# Sequence variants of a minibinder against a Comamonadaceae GAF domain-containing protein

The target was a GAF domain-containing protein from Comamonadaceae.

Target sequence: MRKNPERLQALKSLALLDTGAEVAYDDLTRTLAQTFDVPIALVNLLDADRDWFKACIGVSLMESPVETSFCEIFFHCDDDLLVIPDTAADPIFASHPLVVGAPFIRFYASARLAFEGHTVGTLCIYDVQPKQVSAEQVETLKVLRLATMETFAQRTRAA

Starting binder sequence: MTMLERLRLLMAKFLVENRGEFDRMVRYVKDFLEYAVKFAKMSEEEQKKGYEEVKAILERLAQ

Structure prediction before any mutation:
């Protein structure tokens, strides 16, 4: 669960929260946004009381409250990837505050980022219009998830 | 691990170790994605051969 102490320790050990931009994560988000042709892409870290954005495209905020988190779903399922072609037609997300209110998100896809056996973050993408994804786009999400998790491993090895 | 999972991991490690310019990274990802879809449909024997071919290409690109 989100406030699990061991999970939060794994997240803290990465030394990513509240740090400046890093090219590695900025390049991953830009690649993700470009290959999916979406306006919004994030490397999101799931802190205790907030979603914090290590890298972001299409939003000016560096964090968001848990109450509007799409990625909270990863604490309640075992899937590593989620693709919602139309949030308004999805029984879980149709009533979400950012779907029924501004900015009226209609497309959501994401990948679980794990570190030391804990969910510490997500790669996520959004659009304000529905989107069907190709097999190639699903492969993009899978590869970039693994690349992001590899940066976590390298980060702790170097320390 | 399936051969496809091995291939994804191979590419992921290459991207992290050889980031370069943004346009180059996007090009590597797009080329890989087109191949990965075909790779998933190959026989196991073809996948083993294809994996080694991709590995050799990526090692050459790395330096």
């Amino acid at each position: 669960m989100r406030k699990n102490p061991e999970r939060l320790q794994a997240l803290k050990s990465l030394a990513l929260l509240d740090t400046g931009a890093e090219v590695a994560y900025d390049d991953l988000t830009r690649t993700l946004a470009q290959t999916f042709d979406v306006p919004i892409a994030l490397v999101n870290l799931l802190d205790a009381d907030r979603d914090w954005f290590k890298a972001c495209i299409g939003v000016s905020l560096m964090e968001s409250p848990v109450e509007t988190s799409f990625c909270e779903i990863f604490f309640h399922c075992d899937d590593d990837l989620l693709v919602i072609p139309d949030t308004a037609a999805d029984p879980i997300f149709a009533s979400h505050p950012l779907v029924v209110g501004a900015p009226f998100i209609r497309f959501y896809a994401s990948a679980r980022l794990a570190f030391e056996g804990h969910t510490v973050g997500t790669l996520c993408i959004y659009d304000v219009q529905p989107k069907q994804v190709s097999a190639e786009q699903v492969e993009t999400l899978k590869v970039l998830r693994l690349a992001t998790m590899e940066t976590f491993a390298q980060r702790t090895r170097a320390a | 691990m399936t051969m496809l999972e091995r291939l994804r991991l191979l590419m992921a490690k290459f991207l992290v170790e050889n980031r370069g310019e943004f346009d180059r990274m996007v090009r590597y990802v797009k080329d890989f994605l087109e191949y990965a879809v075909k790779f998933a449909k190959m026989s196991e024997e073809e996948q083993k051969k294809g994996y080694e071919e991709v590995k050799a290409i990526l090692e050459r690109l790395a330096q």

All structures and effects on binding described here were predicted by computation, and none was measured.

## The first helix and the region around the loop

In round 1, the predicted change in binding for A12Y was a decrease. A12, in the binder's first helix, rested against target L146 and A147, whereas the tyrosine variant could not be placed with confidence. Alanine lets helices approach closely, and the site probably had no room for a ring. The starting design was retained.

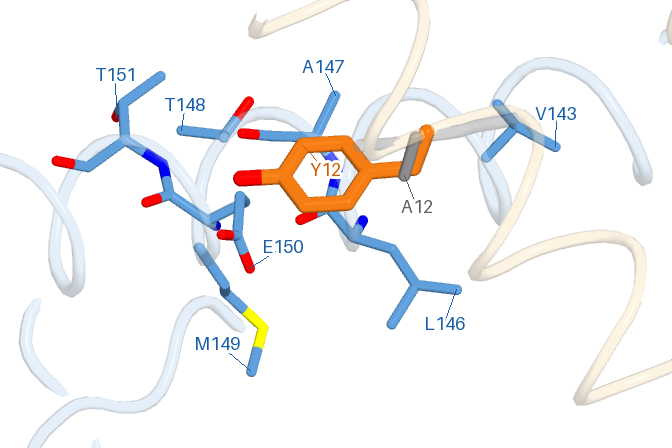
A12Y overlaid on the earlier design's pose near target L146 and A147, with the old side chain in gray, the new one in orange and target residues in blue. Throughout, dashed lines are the polar contacts of just the one model drawn; the text counts only contacts that most of the models share.

In terms of predicted binding, E21G in round 2 was a large improvement over the starting design. The loop glutamate had made no stable contact with the target. The glycine only grazed target D27, and binder R19 lost its packing against target A24. So slight a contact hardly explained the gain; glycine may have eased the turn between the helices, or removed a negative charge from the vicinity of D27. The mutation was carried forward.

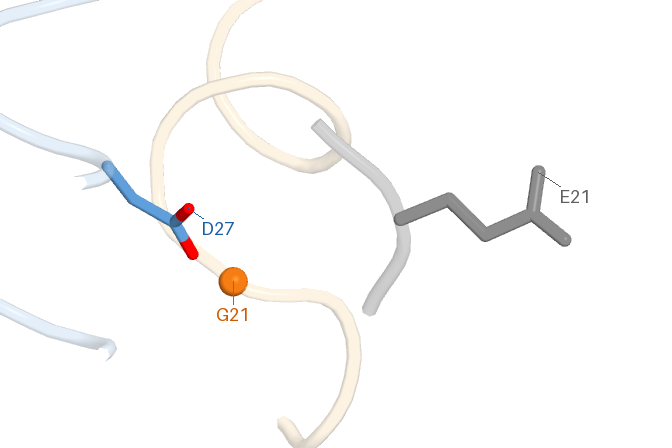
E21G beside target D27, with the old binder overlaid on the new pose.

Round 3 evaluated F22Y, and the prediction was unfavorable relative to the best design so far. In that design, F22 of the binder's second helix lay against target A24, D27, L28 and A147. Tyrosine lost the contact with A147 while keeping the others, suggesting that its polar hydroxyl was poorly accommodated. F22 was kept.

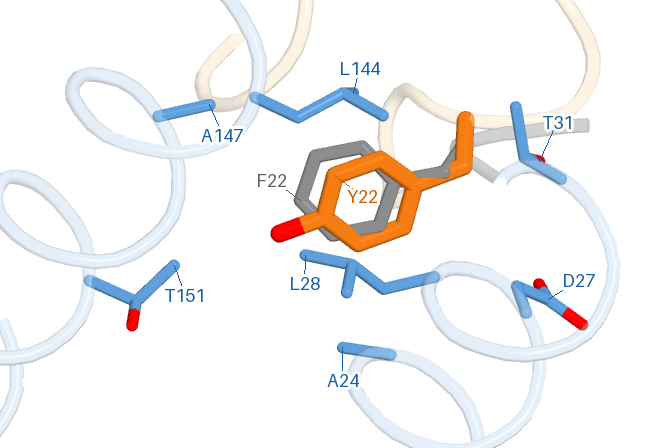
F22Y among target A24, D27, L28 and A147.

## The patch around target E139 and V143

In round 4, the A36F variant seemed from the modelling to bind less strongly than the best design so far. A36, in the binder's second helix, touched target E139, and phenylalanine reached V143 as well. The added contact did not account for the loss, although crowding a carboxylate with a nonpolar ring may have carried a cost. Alanine was retained.

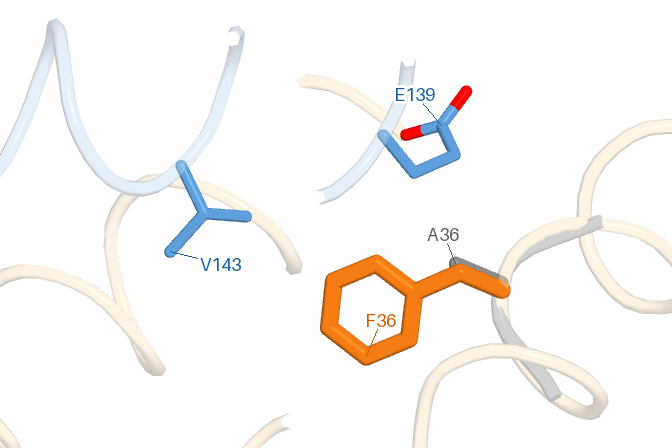
A36F beside target E139 and V143.

For L33F in round 5, the computed effect was a decrease in binding. L33, also in the binder's second helix, packed against target E139, T140 and V143, while phenylalanine exchanged V143 for E136. The larger hydrophobic group thus faced only polar and acidic residues, which plausibly suited it poorly. The mutation was discarded.

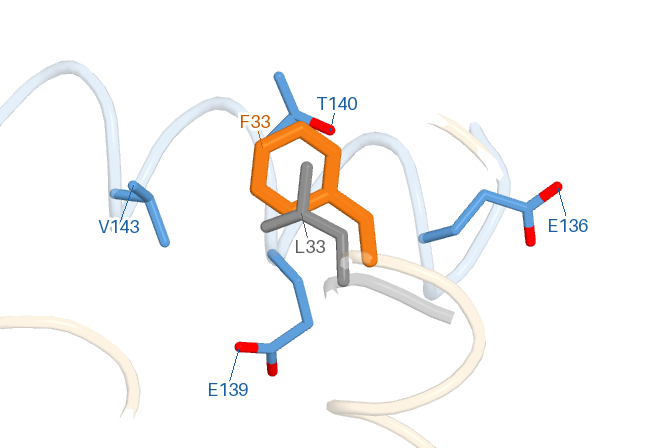
L33F with target E136, E139, T140 and V143.

In predicted binding, R8L in round 6 was a large step backward from the best design so far. R8, in the binder's first helix, formed a salt bridge with target E139 and lay along K142 and V143, despite the like charge of K142. No reliable bound arrangement emerged with leucine. Its shorter, uncharged side chain cannot form the salt bridge, which probably helped to locate the helix. R8 was kept.

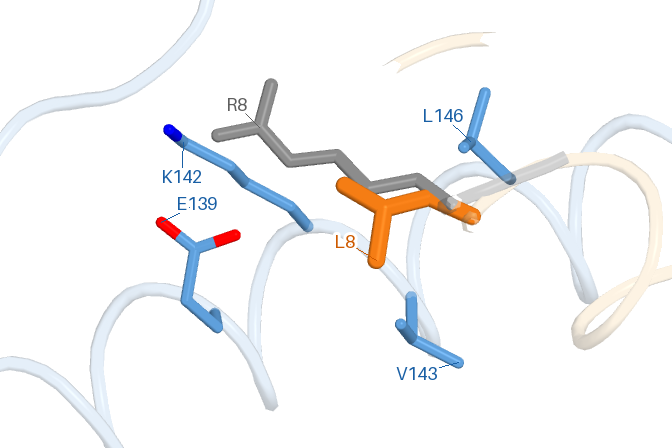
R8L near target E139, K142, V143 and L146.

## The loop and its flanking helices

Round 7 assessed G20V, and the prediction was favorable. Neither glycine nor valine at this loop position made a persistent contact with the target, so the contacts offered no explanation. Valine restricts the backbone more than glycine does and may have steadied the loop. G20V/E21G became the best design so far.

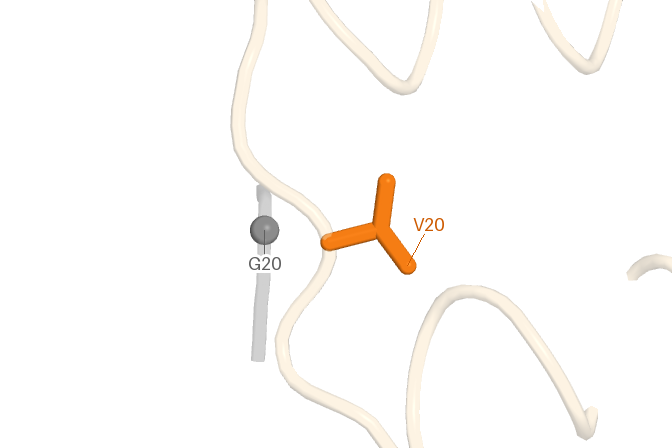
G20V in the binder, with no target residue close enough to be drawn.

The V16H variant of round 8 was predicted to bind far less strongly than the best design so far. V16, late in the binder's first helix, fitted against target A147, E150, T151 and Q154. Histidine lost the contact with A147, suggesting that a larger, more polar ring could not sit where the compact valine had. Binder E17 was no longer close to the similarly charged target E150, but any relief was evidently insufficient. Valine stayed.

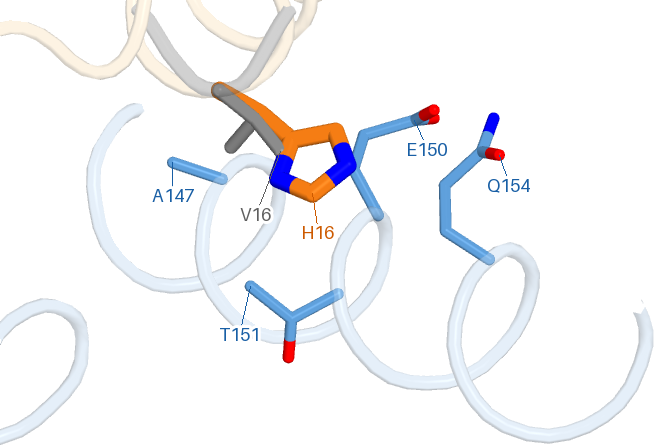
V16H facing target A147, E150, T151 and Q154.

In round 9, V26A produced a decrease in computed binding. V26, in the binder's second helix, packed against target T31, whereas alanine only brushed T31 and Q34. A single methyl group was probably too short to fill the space between the helices, and the mutation was not adopted.

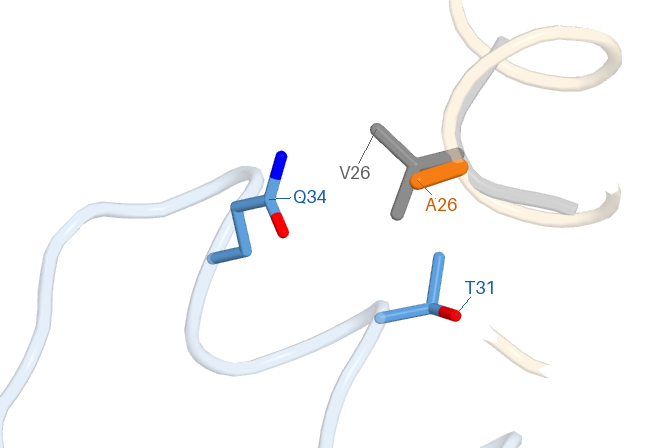
V26A opposite target T31 and Q34.

In terms of modelled binding, F22E in round 10 was a major setback. In the G20V/E21G design, binder F22 lay across target D27, R30, T31 and Q34, a different placement from that of round 3. Glutamate kept only D27 and R30, and brought its negative charge close to that of D27. Reduced packing and repulsion probably both contributed, and F22 remained.

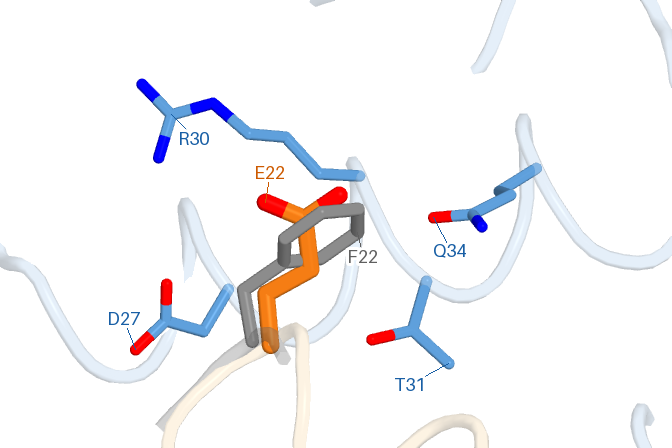
F22E with target D27, R30, T31 and Q34.

## The middle of the first helix and the start of the second

A12R was evaluated in round 11, and its predicted effect was strongly unfavorable. The close fit of alanine against target L146 and A147 gave way to a complex whose geometry was uncertain. Arginine is flexible and charged, unlike the tyrosine of round 1, so the bulk they share was the simplest explanation for both results. A12 was retained.

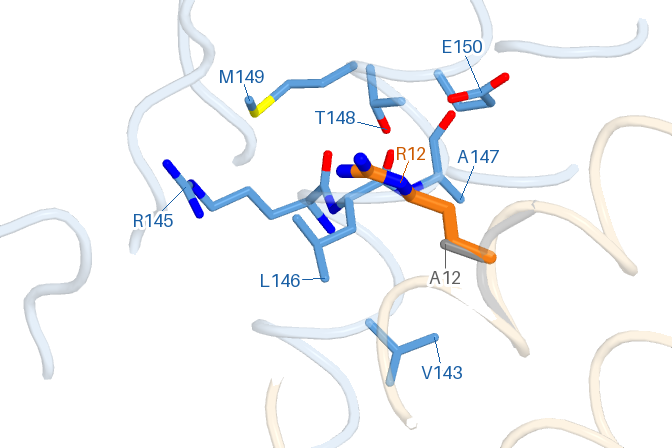
A12R overlaid on the earlier design's pose near target L146, A147 and E150.

In round 12, the F22I variant appeared in the modelling to bind much less strongly than the best design so far. Isoleucine still packed against target D27, R30 and T31, and its backbone formed a hydrogen bond to D27, but it did not reach Q34. A short side chain branched near the backbone presumably could not cover the surface as the flat ring had. The mutation was set aside.

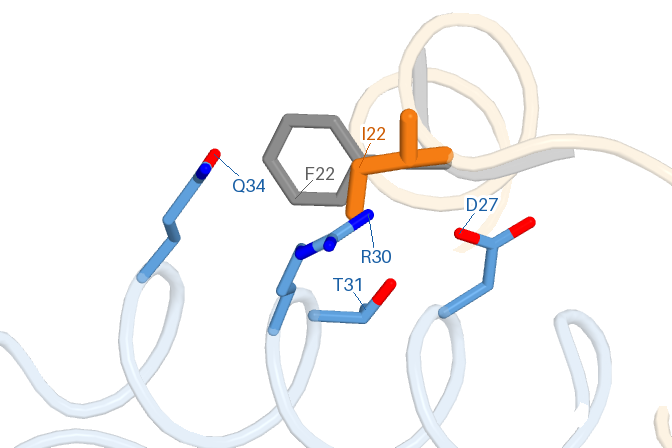
F22I against target D27, R30, T31 and Q34.

The predicted change for F22L in round 13 was a decrease in binding. Like isoleucine, leucine kept target D27, R30 and T31, gained a backbone hydrogen bond to D27 and lost Q34. Here, however, binder V29 and K30 also gained contacts with target T31 and T35, respectively. That packing, or the greater ease with which leucine fits a helix, may explain why the loss was smaller than with isoleucine. Phenylalanine was again kept.

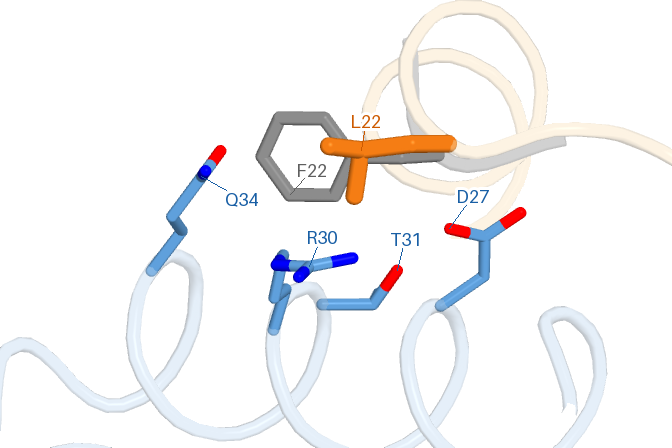
F22L beside target D27, R30, T31 and Q34.

In computed binding, R8F in round 14 fell far behind the best design so far. Arginine had paired with target E139 and packed against K142 and V143, while the phenylalanine variant had no dependable placement. Together with R8L, this suggested that hydrophobic bulk, whether aliphatic or aromatic, could not replace a long, positively charged side chain. R8 stayed.

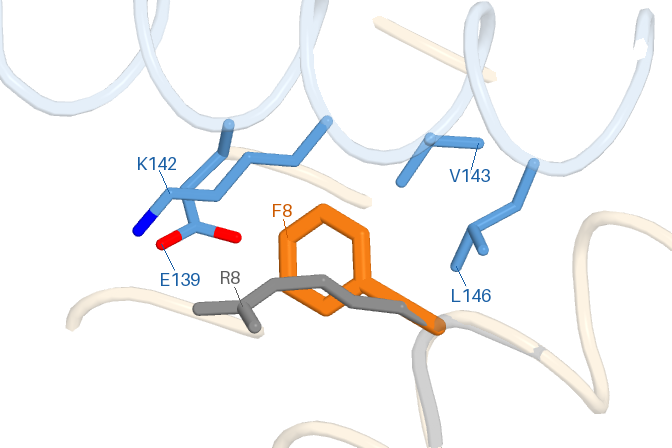
R8F overlaid on the earlier design's pose near target E139, K142, V143 and L146.

Round 15 examined M25A, and the prediction was markedly unfavorable. M25, in the binder's second helix, extended across target D27, L28 and T31, of which alanine reached only T31. Truncation probably left a gap over the hydrophobic L28 that the long, flexible methionine had filled. The mutation was discarded.

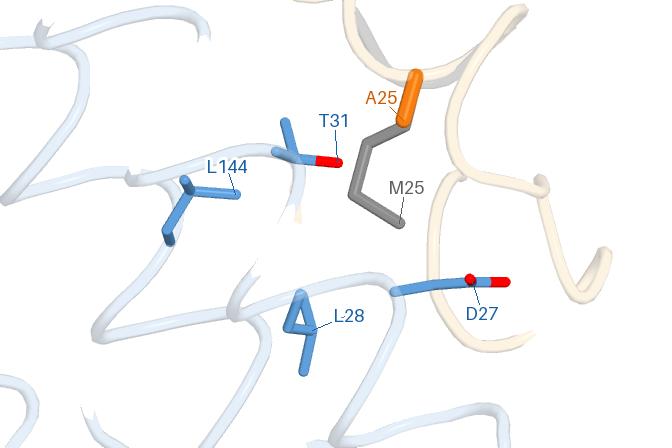
M25A near target D27, L28, T31 and L144.

The A12L variant of round 16 was predicted to bind much more weakly than the best design so far. Where alanine had sat against target L146 and A147, leucine yielded no well-defined complex. Aromatic, charged and aliphatic replacements had now all fared worse, which strengthened the inference that space was limiting at this position. A12 was kept.

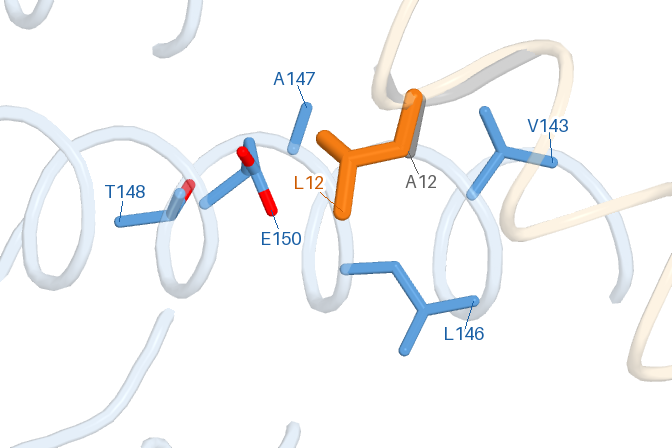
A12L overlaid on the earlier design's pose near target V143, L146 and A147.

## Along the target helix from E136 to L146

In round 17, the predicted change in binding for L33S was a large increase. In the best design so far, binder L33 lay against target E136, E139 and T140. Serine stayed in contact with E136 and formed hydrogen bonds to both the side chain and the backbone of T140. Elsewhere, binder V29 gained packing against target V143 and binder A36 against target E139, while binder R8 lost its contact with V143.

A small hydroxyl-bearing residue probably matched this polar patch better and allowed the second helix to settle closer, a reading consistent with the loss seen for the bulkier L33F. The mutation was carried forward, giving G20V/E21G/L33S.

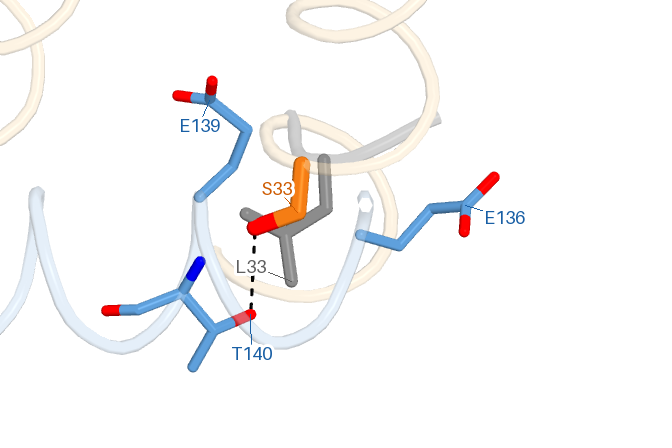
L33S with target E136, E139 and T140.

In terms of predicted binding, M11F in round 18 was neither a gain nor a loss relative to the best design so far. Methionine and phenylalanine at this position in the first helix both rested on target V143. Binder R8 gained a contact with target L146, while binder V29 lost its contact with V143. The site appeared to accept either hydrophobic side chain, and M11 was retained.

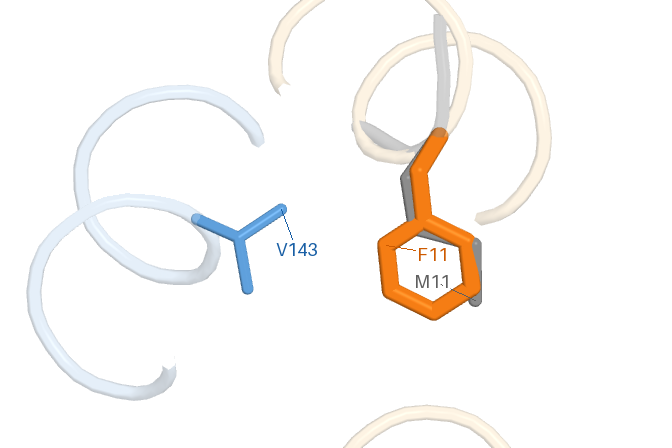
M11F beside target V143.

L9V was evaluated in round 19, and the prediction was neutral. Both leucine and valine, in the binder's first helix, made only glancing contact with target L146, although binder R8 gained packing against that residue in the variant. Position 9 probably lay too near the edge of the interface for a conservative mutation to matter. L9 was kept.

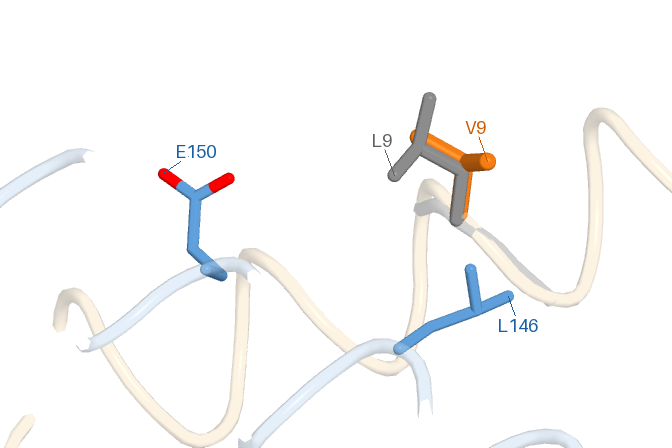
L9V near target L146 and E150.

## The interface as a whole

The best design overall was G20V/E21G/L33S. It was predicted to bind far better than the starting design, and its interface was modelled with confidence.

Final binder sequence: MTMLERLRLLMAKFLVENRVGFDRMVRYVKDFSEYAVKFAKMSEEEQKKGYEEVKAILERLAQ

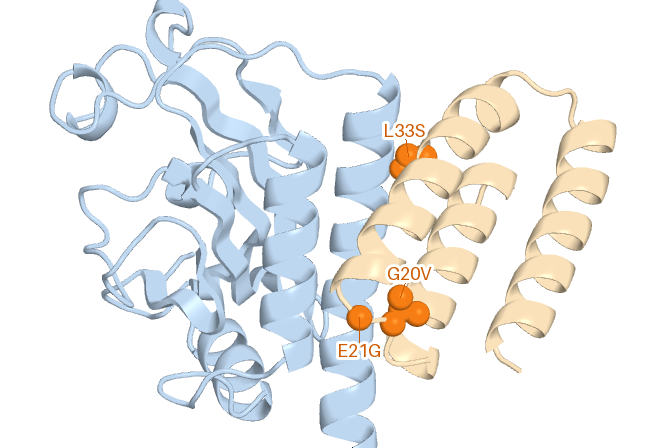
The whole final complex, with the target in pale blue, the binder in pale orange and the side chains that differ from the start as orange spheres.

On the binder's first helix, the predictions favored arginine at position 8 to pair with target E139, alanine at 12 to fit against target L146 and A147, and a compact valine at 16 against target A147, E150 and T151. Position 11 accepted methionine or phenylalanine, and position 9 leucine or valine. Binder K13 formed a salt bridge with target E150 in the final model, although its contribution was not tested.

On the second helix, they favored phenylalanine at 22, methionine at 25 and valine at 26, which together covered the target helix from D27 to Q34. Further along, small residues were preferred: serine at 33 to hydrogen bond with target T140, and alanine at 36 beside target E139. Binder V29, K30, F32 and V37 also packed against the target but were never varied. In the loop, valine at 20 and glycine at 21 were favored despite making little or no contact.

The predictions argued against added bulk at binder positions 12, 33 and 36, histidine at 16, hydrophobic replacements for R8, and truncation of M25 or V26. Every replacement tried for F22 lowered predicted binding, most severely isoleucine and the glutamate that placed a negative charge beside target D27.